# Designing a minibinder against a bacterial CYTH domain protein

The target is a bacterial CYTH domain protein.

Target sequence: MANPIVARWEWRTFGAGFDEPEARIRKFEQGNFKDSEEVYVLSKFSDENVKVRDDLLDIKSLQKVDSNGLEQWYPVMKAEFPISLDDLKKLFSYFKAPEPIFGKRVYTFDQFLNEIVRPNQNLRLVHVKKKRYIYVINGAIVEIADTDFDGVELRTICVEHEDTEVVMKTVRELALESLPNINYIQAMKKSVGMA

Starting binder: MTLEELAAEYAANPALRALVREFNEEMKRERGIDLEGLKSNAWKIMYLKEMVRDIQFNQYDKALEELGLSKDDVLDFLQAAIEALKEEMQ

Co-folded model of the target and the binder:
Amino acid sequence: MANPIVARWEWRTFGAGFDEPEARIRKFEQGNFKDSEEVYVLSKFSDENVKVRDDLLDIKSLQKVDSNGLEQWYPVMKAEFPISLDDLKKLFSYFKAPEPIFGKRVYTFDQFLNEIVRPNQNLRLVHVKKKRYIYVINGAIVEIADTDFDGVELRTICVEHEDTEVVMKTVRELALESLPNINYIQAMKKSVGMA
Amino acid sequence: MTLEELAAEYAANPALRALVREFNEEMKRERGIDLEGLKSNAWKIMYLKEMVRDIQFNQYDKALEELGLSKDDVLDFLQAAIEALKEEMQ
């Protein structure tokens, strides 16, 4: 009987830097990485992970939190720009924000930002730059990244695996256990004064 | 199945290769990871698990239909590859 692979559980922390954890991580072989620039849209009423990169809108939703605070995120929506009215209505259901009056049947990325996001007091646009360094440790994905949230620079470490015991074992082995477990949306909201 | 048998099955299946190519473009976009750059079985297993997960979350249903591939057959192939790679590490 095959074991289905489920969404990964995530542990993440943000800070200025992580001397001992990073020293332990860097003993492993680093995989390829790519710098990225992307846009997030935050909502005052939900913590959905809404990201746009390369004209693709991608939403991840938090499904579960376990007793250790590990988070399980599911991909729930993808939409290409120009984005349709139907997809915009679906997006607003994830924002949990009142729908505006939509004056168009489709919106380009620029129209979406300028006509939908920026005028909306319940939403916040965040420009994100990331430099990522990825490792595989105990079968888990371990990421060190430099992030920039509208000019606020933070370093982050993330541990991801489908088995919560593997996540926690890896967090302990990397001397991360005493650090706060904070997700991307929480960190971003704090950085831009929304939380 | 052995890795040799799985490689032969993969080589003989252009639809499966096309699906993997499409997934590889997404992995390069999202994580900067290229199948051709994977050096260890640990990395290959992580990669294959990502593909299995995305298929199980229905992220490739349109591609599967267009390529004439059975979702269950692809998942069985990928899981067999994961297990064969794990056995090679032992």
């Amino acid at each position: 009987m095959a074991n289905p692979i489920v969404a990964r559980w995530e542990w993440r922390t943000f800070g200025a830097g992580f001397d001992e954890p990073e020293a332990r991580i860097r003993k492993f072989e680093q995989g390829n990485f790519k710098d990225s620039e992307e846009v997030y849209v935050l909502s005052k009423f939900s913590d959905e992970n809404v990201k746009v990169r390369d004209d693709l809108l991608d939403i991840k939703s938090l499904q579960k939190v376990d007793s250790n605070g590990l988070e399980q995120w599911y991909p729930v929506m993808k939409a290409e720009f120009p984005i349709s009215l139907d997809d915009l209505k679906k997006l607003f259901s994830y924002f949990k924000a009142p729908e505006p009056i939509f004056g168009k049947r489709v919106y380009t990325f620029d129209q979406f930002l300028n006509e939908i996001v920026r005028p909306n007091q319940n939403l916040r646009l965040v420009h994100v730059k990331k430099k990522r360094y990825i490792y595989v440790i105990n079968g888990a994905i371990v990421e060190i990244a430099d992030t920039d949230f509208d000019g606020v620079e933070l370093r982050t470490i993330c541990v991801e695996h489908e088995d919560t015991e593997v996540v926690m074992k890896t967090v302990r082995e990397l001397a991360l256990e005493s650090l706060p477990n904070i997700n991307y949306i929480q960190a971003m909201k704090k950085s831009v004064g929304m939380a | 199945m052995t890795l040799e048998e799985l490689a032969a099955e993969y080589a003989a299946n252009p639809a499966l290769r096309a699906l993997v190519r499409e997934f590889n473009e997404e992995m390069k976009r999202e994580r900067g990871i290229d199948l051709e750059g994977l050096k260890s079985n640990a990395w290959k297993i992580m990669y294959l698990k990502e593909m299995v997960r995305d298929i199980q979350f229905n992220q490739y249903d349109k591609a599967l239909e267009e390529l004439g591939l059975s979702k269950d057959d692809v998942l069985d192939f990928l899981q067999a590859a994961i297990e064969a790679l794990k056995e090679e590490m032992q």

All structures and changes in binding described here are computational predictions, and none has been checked by measurement.

## Helix 3 and the target's N-terminal loop

The first mutant is K49D+F57Y, in binder helix 3. K49 packs against and forms a salt bridge with target E162, while F57 rests on target A7, Y74 and P75. Computed binding goes down sharply. Y57 keeps those contacts and adds a hydrogen bond to the A7 backbone, whereas D49 pairs with target R8 instead of E162. Putting an acid near E162 is the likelier problem, though the two substitutions are not separated.

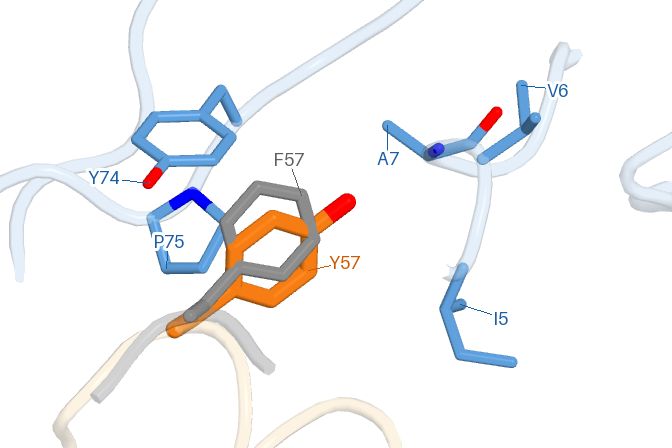
F57Y beside target A7, Y74 and P75, with the old side chain gray, the new one orange and target residues blue. These views use one predicted model apiece and draw its polar contacts as dashes; only those that persist from model to model count as bonds in the text.

R53W+Q56I changes the same helix. Binder R53 lies along target I5, V6 and R8, hydrogen-bonds to the V6 backbone and pairs with E162; Q56 packs on target I5 and bonds to its backbone. Computed binding goes down. W53 moves onto target A7 and P75, and I56 merely packs on I5. Hydrophobic contact seems a poor exchange for the lost salt bridge and hydrogen bonds.

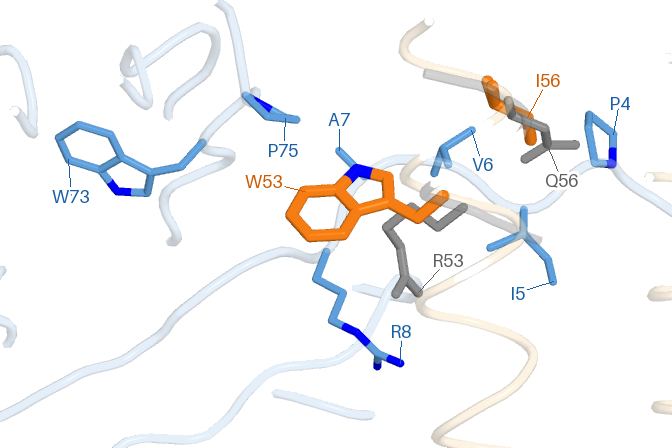
R53W and Q56I along target residues P4 to R8, with W73 and P75.

## Helix 2 and the patch under position 43

In E30Q+G37Q, binder E30 starts with a salt bridge to target K51 and a backbone hydrogen bond to R132, while loop residue G37 only grazes target N32. This pair also lowers computed binding. Q30 keeps the backbone bond and hydrogen-bonds to K51, and Q37 remains peripheral. Losing the charge pair or the glycine's flexibility could be responsible.

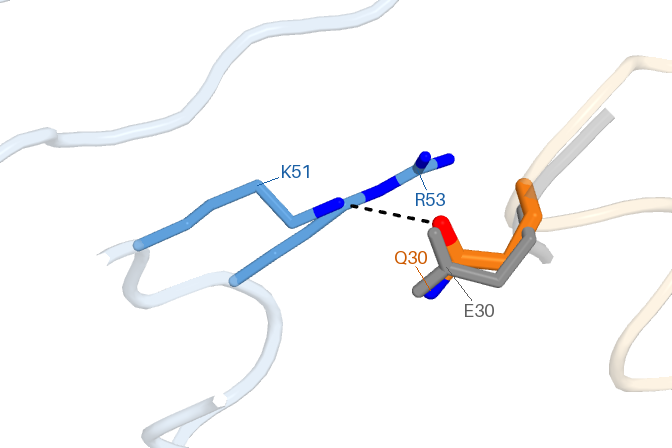
E30Q near target K51 and R53.

R31W+W43F replaces two residues that share target I134. Binder R31 also touches target I141 and pairs with E160, but sits near the positive R8; W43 covers target G31, Y135 and V136. Computed binding goes up, and this becomes the parent sequence. W31 packs on target R132 and I134, while F43 keeps the tryptophan's contacts and adds target E29. Relief of charge repulsion and a better-fitting ring may both contribute.

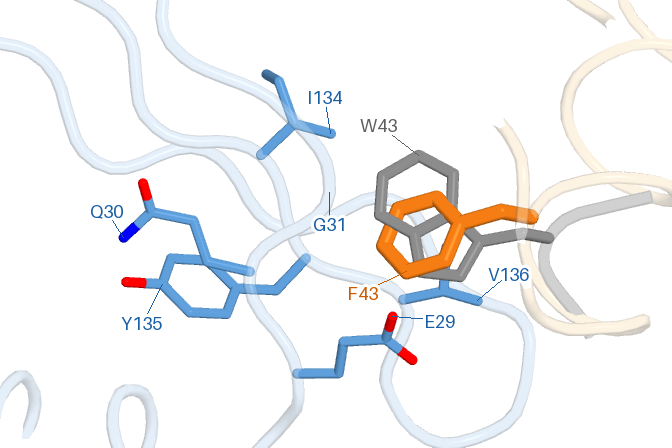
W43F against target E29 to G31 and I134 to V136.

F43M+D76Y alters that phenylalanine along with binder D76, which lightly brushes target M1 from helix 5. The result is a drop in computed binding. M43 retains only target G31 and V136, and Y76 finds no lasting partner. A flexible methionine probably covers this patch less well than a flat ring.

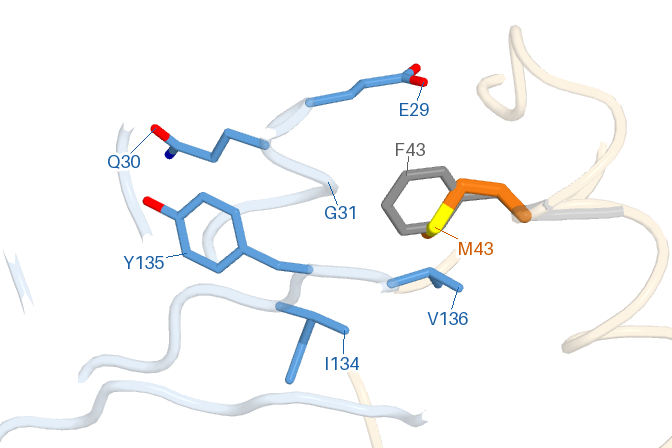
F43M with target E29 to G31 and I134 to V136.

E30K+F43D takes on the same phenylalanine and binder E30, which in this parent pairs with target K51 and R53. Computed binding falls steeply. The complex cannot be modelled reliably, so there are no new contacts to read. An aspartate would plausibly be costly against a largely hydrophobic patch beside target E29, but the lysine's share is unknown.

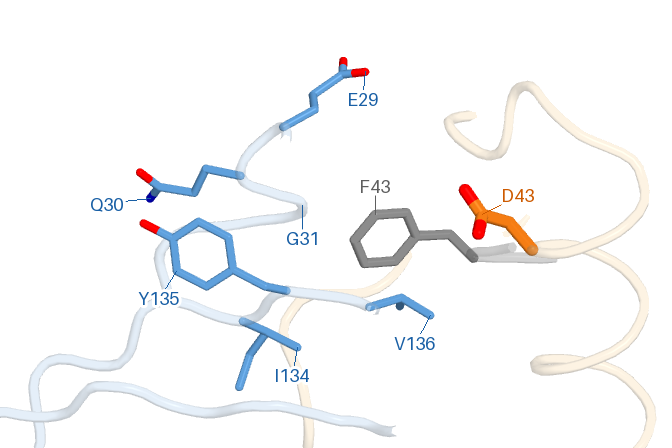
F43D with target E29 to G31 and I134 to V136.

Next is W31H+Q79N. Binder W31 leans on target R132 and I134, and Q79 in helix 5 just reaches target N3. Computed binding goes up, giving a new parent sequence. H31 packs on target F33, hydrogen-bonds to R132 and pairs backbone to backbone with K34; N79 has no stable contact in this model. The added hydrogen bonds may explain the gain, but neither substitution is tested alone.

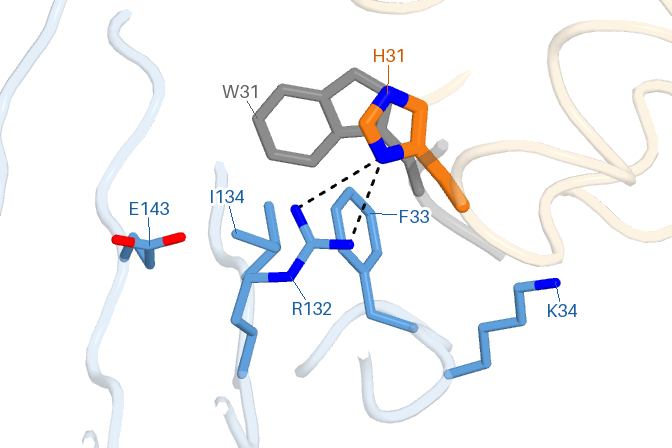
W31H among target F33, K34, R132, I134 and E143.

## The loop and the helices on either side

K39Q+K49R involves binder K39, a loop residue glancing off target E29, and K49, the partner of target E162. Computed binding goes down, so the parent stays. R49 preserves the salt bridge, while Q39 has no steady partner. Removing a positive charge near E29 may matter, although such small contact changes do not really explain the result.

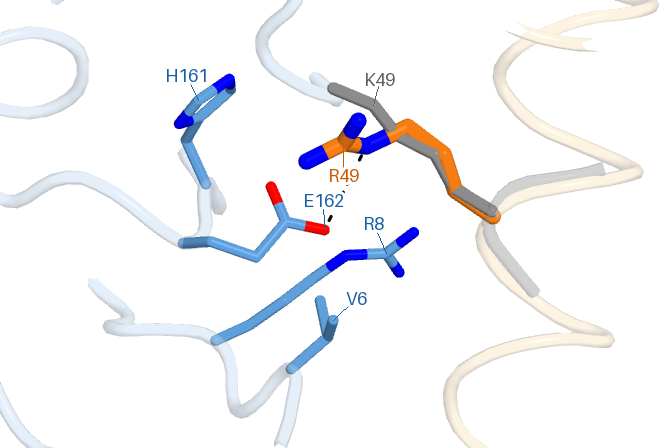
K49R near target V6, R8, H161 and E162.

In G32N+Q56H, the binder's loop glycine skims target N32 and K34, and Q56 hydrogen-bonds to the backbone of target P4 and V6. Again computed binding declines. Binder N32 gains bonds to the backbone of target K34 and D35, but H56 only packs on P4, and binder H31 leaves target F33. The glutamine's lost hydrogen bonds, or a disturbed loop, may outweigh the new contacts.

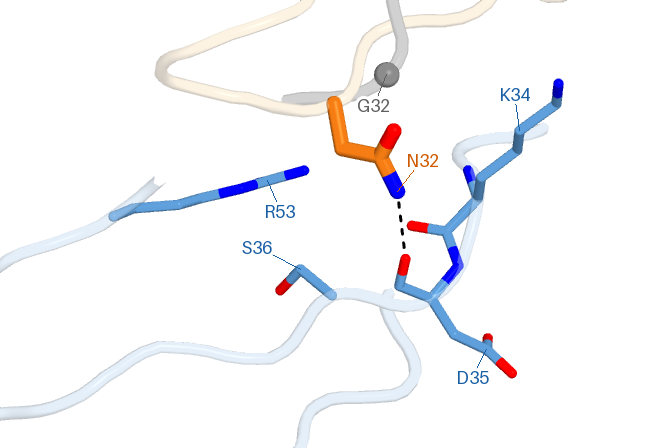
G32N near target K34, D35, S36 and R53, with the old binder superimposed on the new pose.

E30R+S40N replaces binder E30, which holds target R53 by a salt bridge and a backbone hydrogen bond, and S40, which hydrogen-bonds to target E29. Computed binding goes up, and both substitutions enter the parent sequence. R30 makes backbone bonds to target R53 and R132, N40 keeps the bond to E29, and binder K39 now packs on E29 too. An arginine near target K51 and R53 is unexpected on charge grounds; better seating of the surrounding backbone and loop may be the reason.

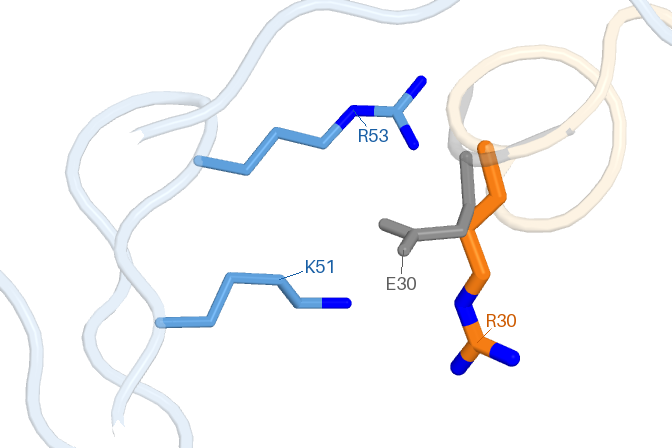
E30R near target K51 and R53.

## The end of helix 2

H31W+Q59E restores the tryptophan where binder H31 contacts target F33, K34 and R132, and changes Q59, which rests on target K78 from helix 4. Computed binding is essentially unchanged, and the parent is kept. W31 retains F33 and the backbone pairing with K34 but loses the hydrogen bond to R132; E59 still packs on K78. Unless the two effects cancel, either ring serves here, which tempers any credit given to histidine earlier.

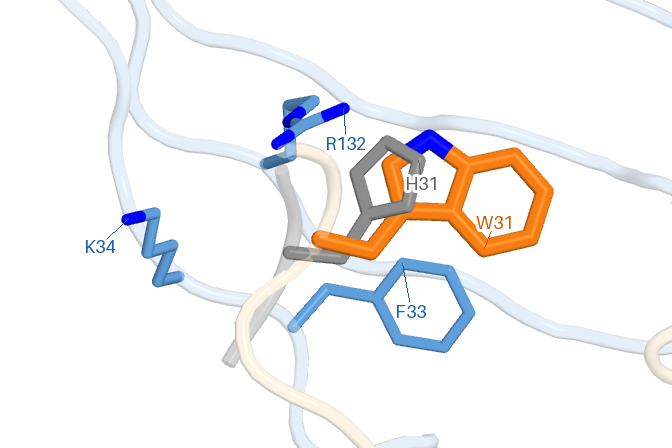
H31W beside target F33, K34 and R132.

R30E+H31W makes the same swap at binder H31 and replaces R30, whose backbone bonds reach target R53 and R132. Here computed binding goes down. E30 regains salt bridges to target K51 and R53 but lacks those backbone bonds, and binder R29 loses its salt bridge to target D54. W31 contacts target F33, K34 and R132. Since H31W appeared tolerated in the previous mutant, R30E is the likelier cause.

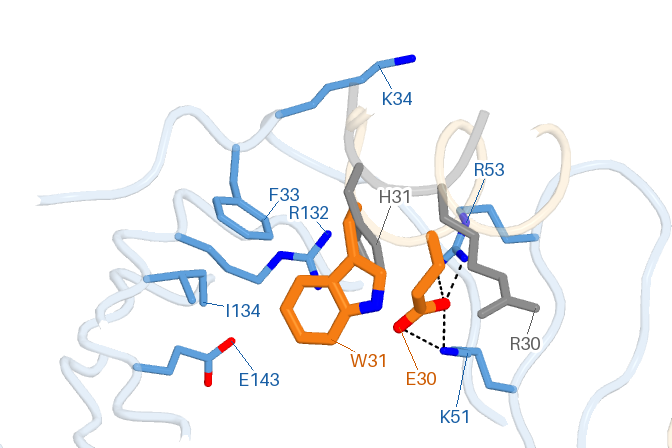
R30E and H31W among target F33, K34, K51, R53, R132, I134 and E143.

R30E+F43W combines that reversal with a change at binder F43, which now spans target E29 to G31 and I134 to V136. The loss of computed binding is large. W43 misses target E29 and Q30, and binder H31 and I33 both come off target F33, suggesting that the bulkier ring displaces its neighbours. E30 has both its salt bridges and the backbone bonds this time, so those bonds alone cannot explain the apparent preference for arginine.

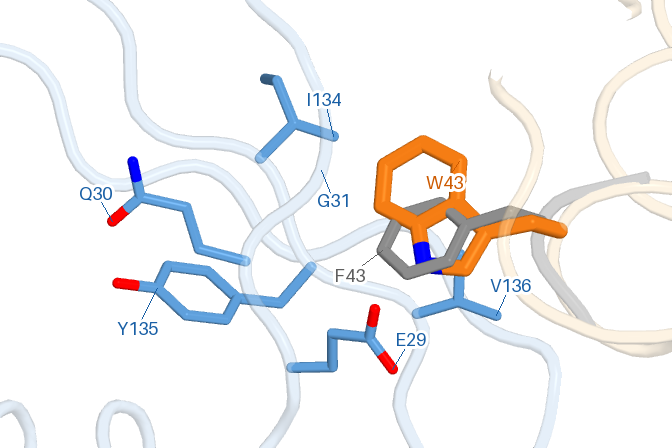
F43W against target E29 to G31 and I134 to V136.

## Around target E29 and E162

K39M+N40E changes two binder loop residues. K39 packs on target E29 and hydrogen-bonds to the Q30 backbone, and N40 hydrogen-bonds to E29. Computed binding goes down by a wide margin. M39 makes no persistent contact, and E40 sits close to the like-charged E29. Trading two hydrogen-bond donors for a hydrophobe and an acid probably suits this acidic spot badly.

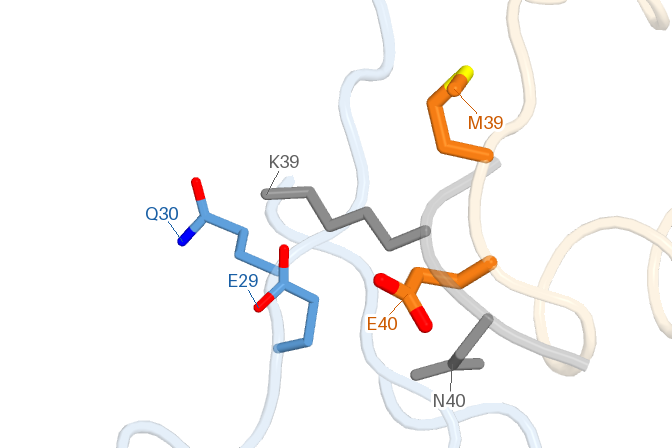
K39M and N40E near target E29 and Q30.

K49L+V52I alters binder K49, still paired with target E162, and V52, which has no regular target contact in this parent. Computed binding drops heavily, and no trustworthy model of the complex emerges. Leucine cannot form the salt bridge, and the other mutant lacking a positive charge at 49 also fared very poorly, though I52 may contribute.

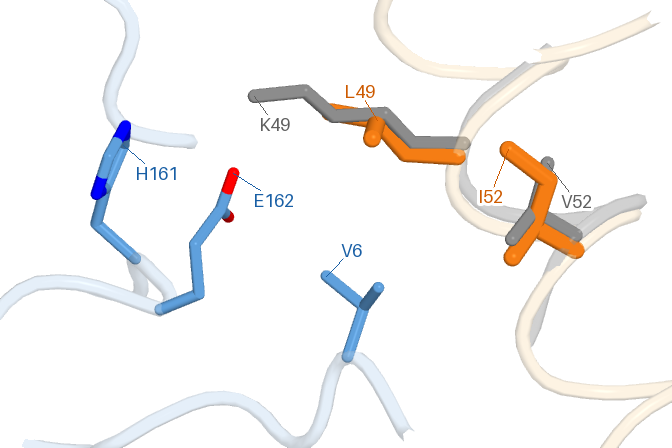
K49L and V52I near target V6, H161 and E162, with the mutant superimposed on the parent's pose.

## What the target asks of a binder

The best design is the parent established by E30R+S40N. It differs from the start by E30R+R31H+S40N+W43F+Q79N, has a confidently modelled interface, and is predicted to bind far better.

Best design: MTLEELAAEYAANPALRALVREFNEEMKRRHGIDLEGLKNNAFKIMYLKEMVRDIQFNQYDKALEELGLSKDDVLDFLNAAIEALKEEMQ

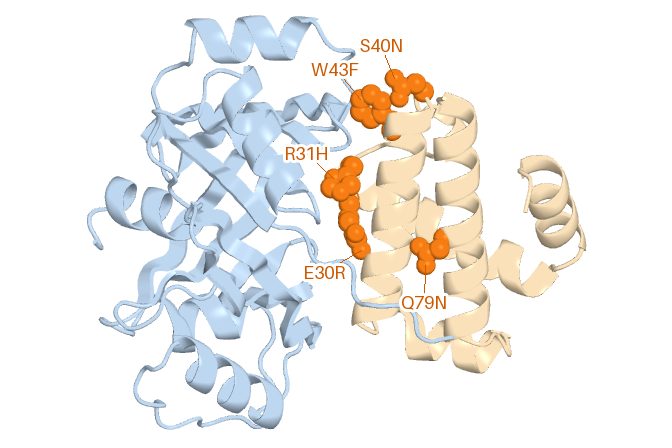
The final complex, with the target pale blue, the binder pale orange and side chains that differ from the start shown as orange spheres.

Because the substitutions came in pairs, single-position preferences are inferences. The predictions favor phenylalanine at binder 43, on the patch formed by target E29 to G31 and I134 to V136, with M46 alongside on V136 and I141. Methionine, tryptophan and aspartate at 43 all appear in poorer mutants. At binder 30 they favor arginine, despite glutamate's salt bridges, and at 31 a histidine or tryptophan that rests on target F33 while its backbone pairs with K34.

The favored loop offers donors, K39 and N40, to target E29 and the Q30 backbone. In helix 3, binder K49 and R53 supply positive charge to target E162, E50 pairs with target R8, Q56 hydrogen-bonds to the target's N-terminal backbone, and F57 packs on target I5, A7, Y74 and P75. The predictions argue against placing acids beside target E29 or E162, and against trading these polar anchors for hydrophobic side chains.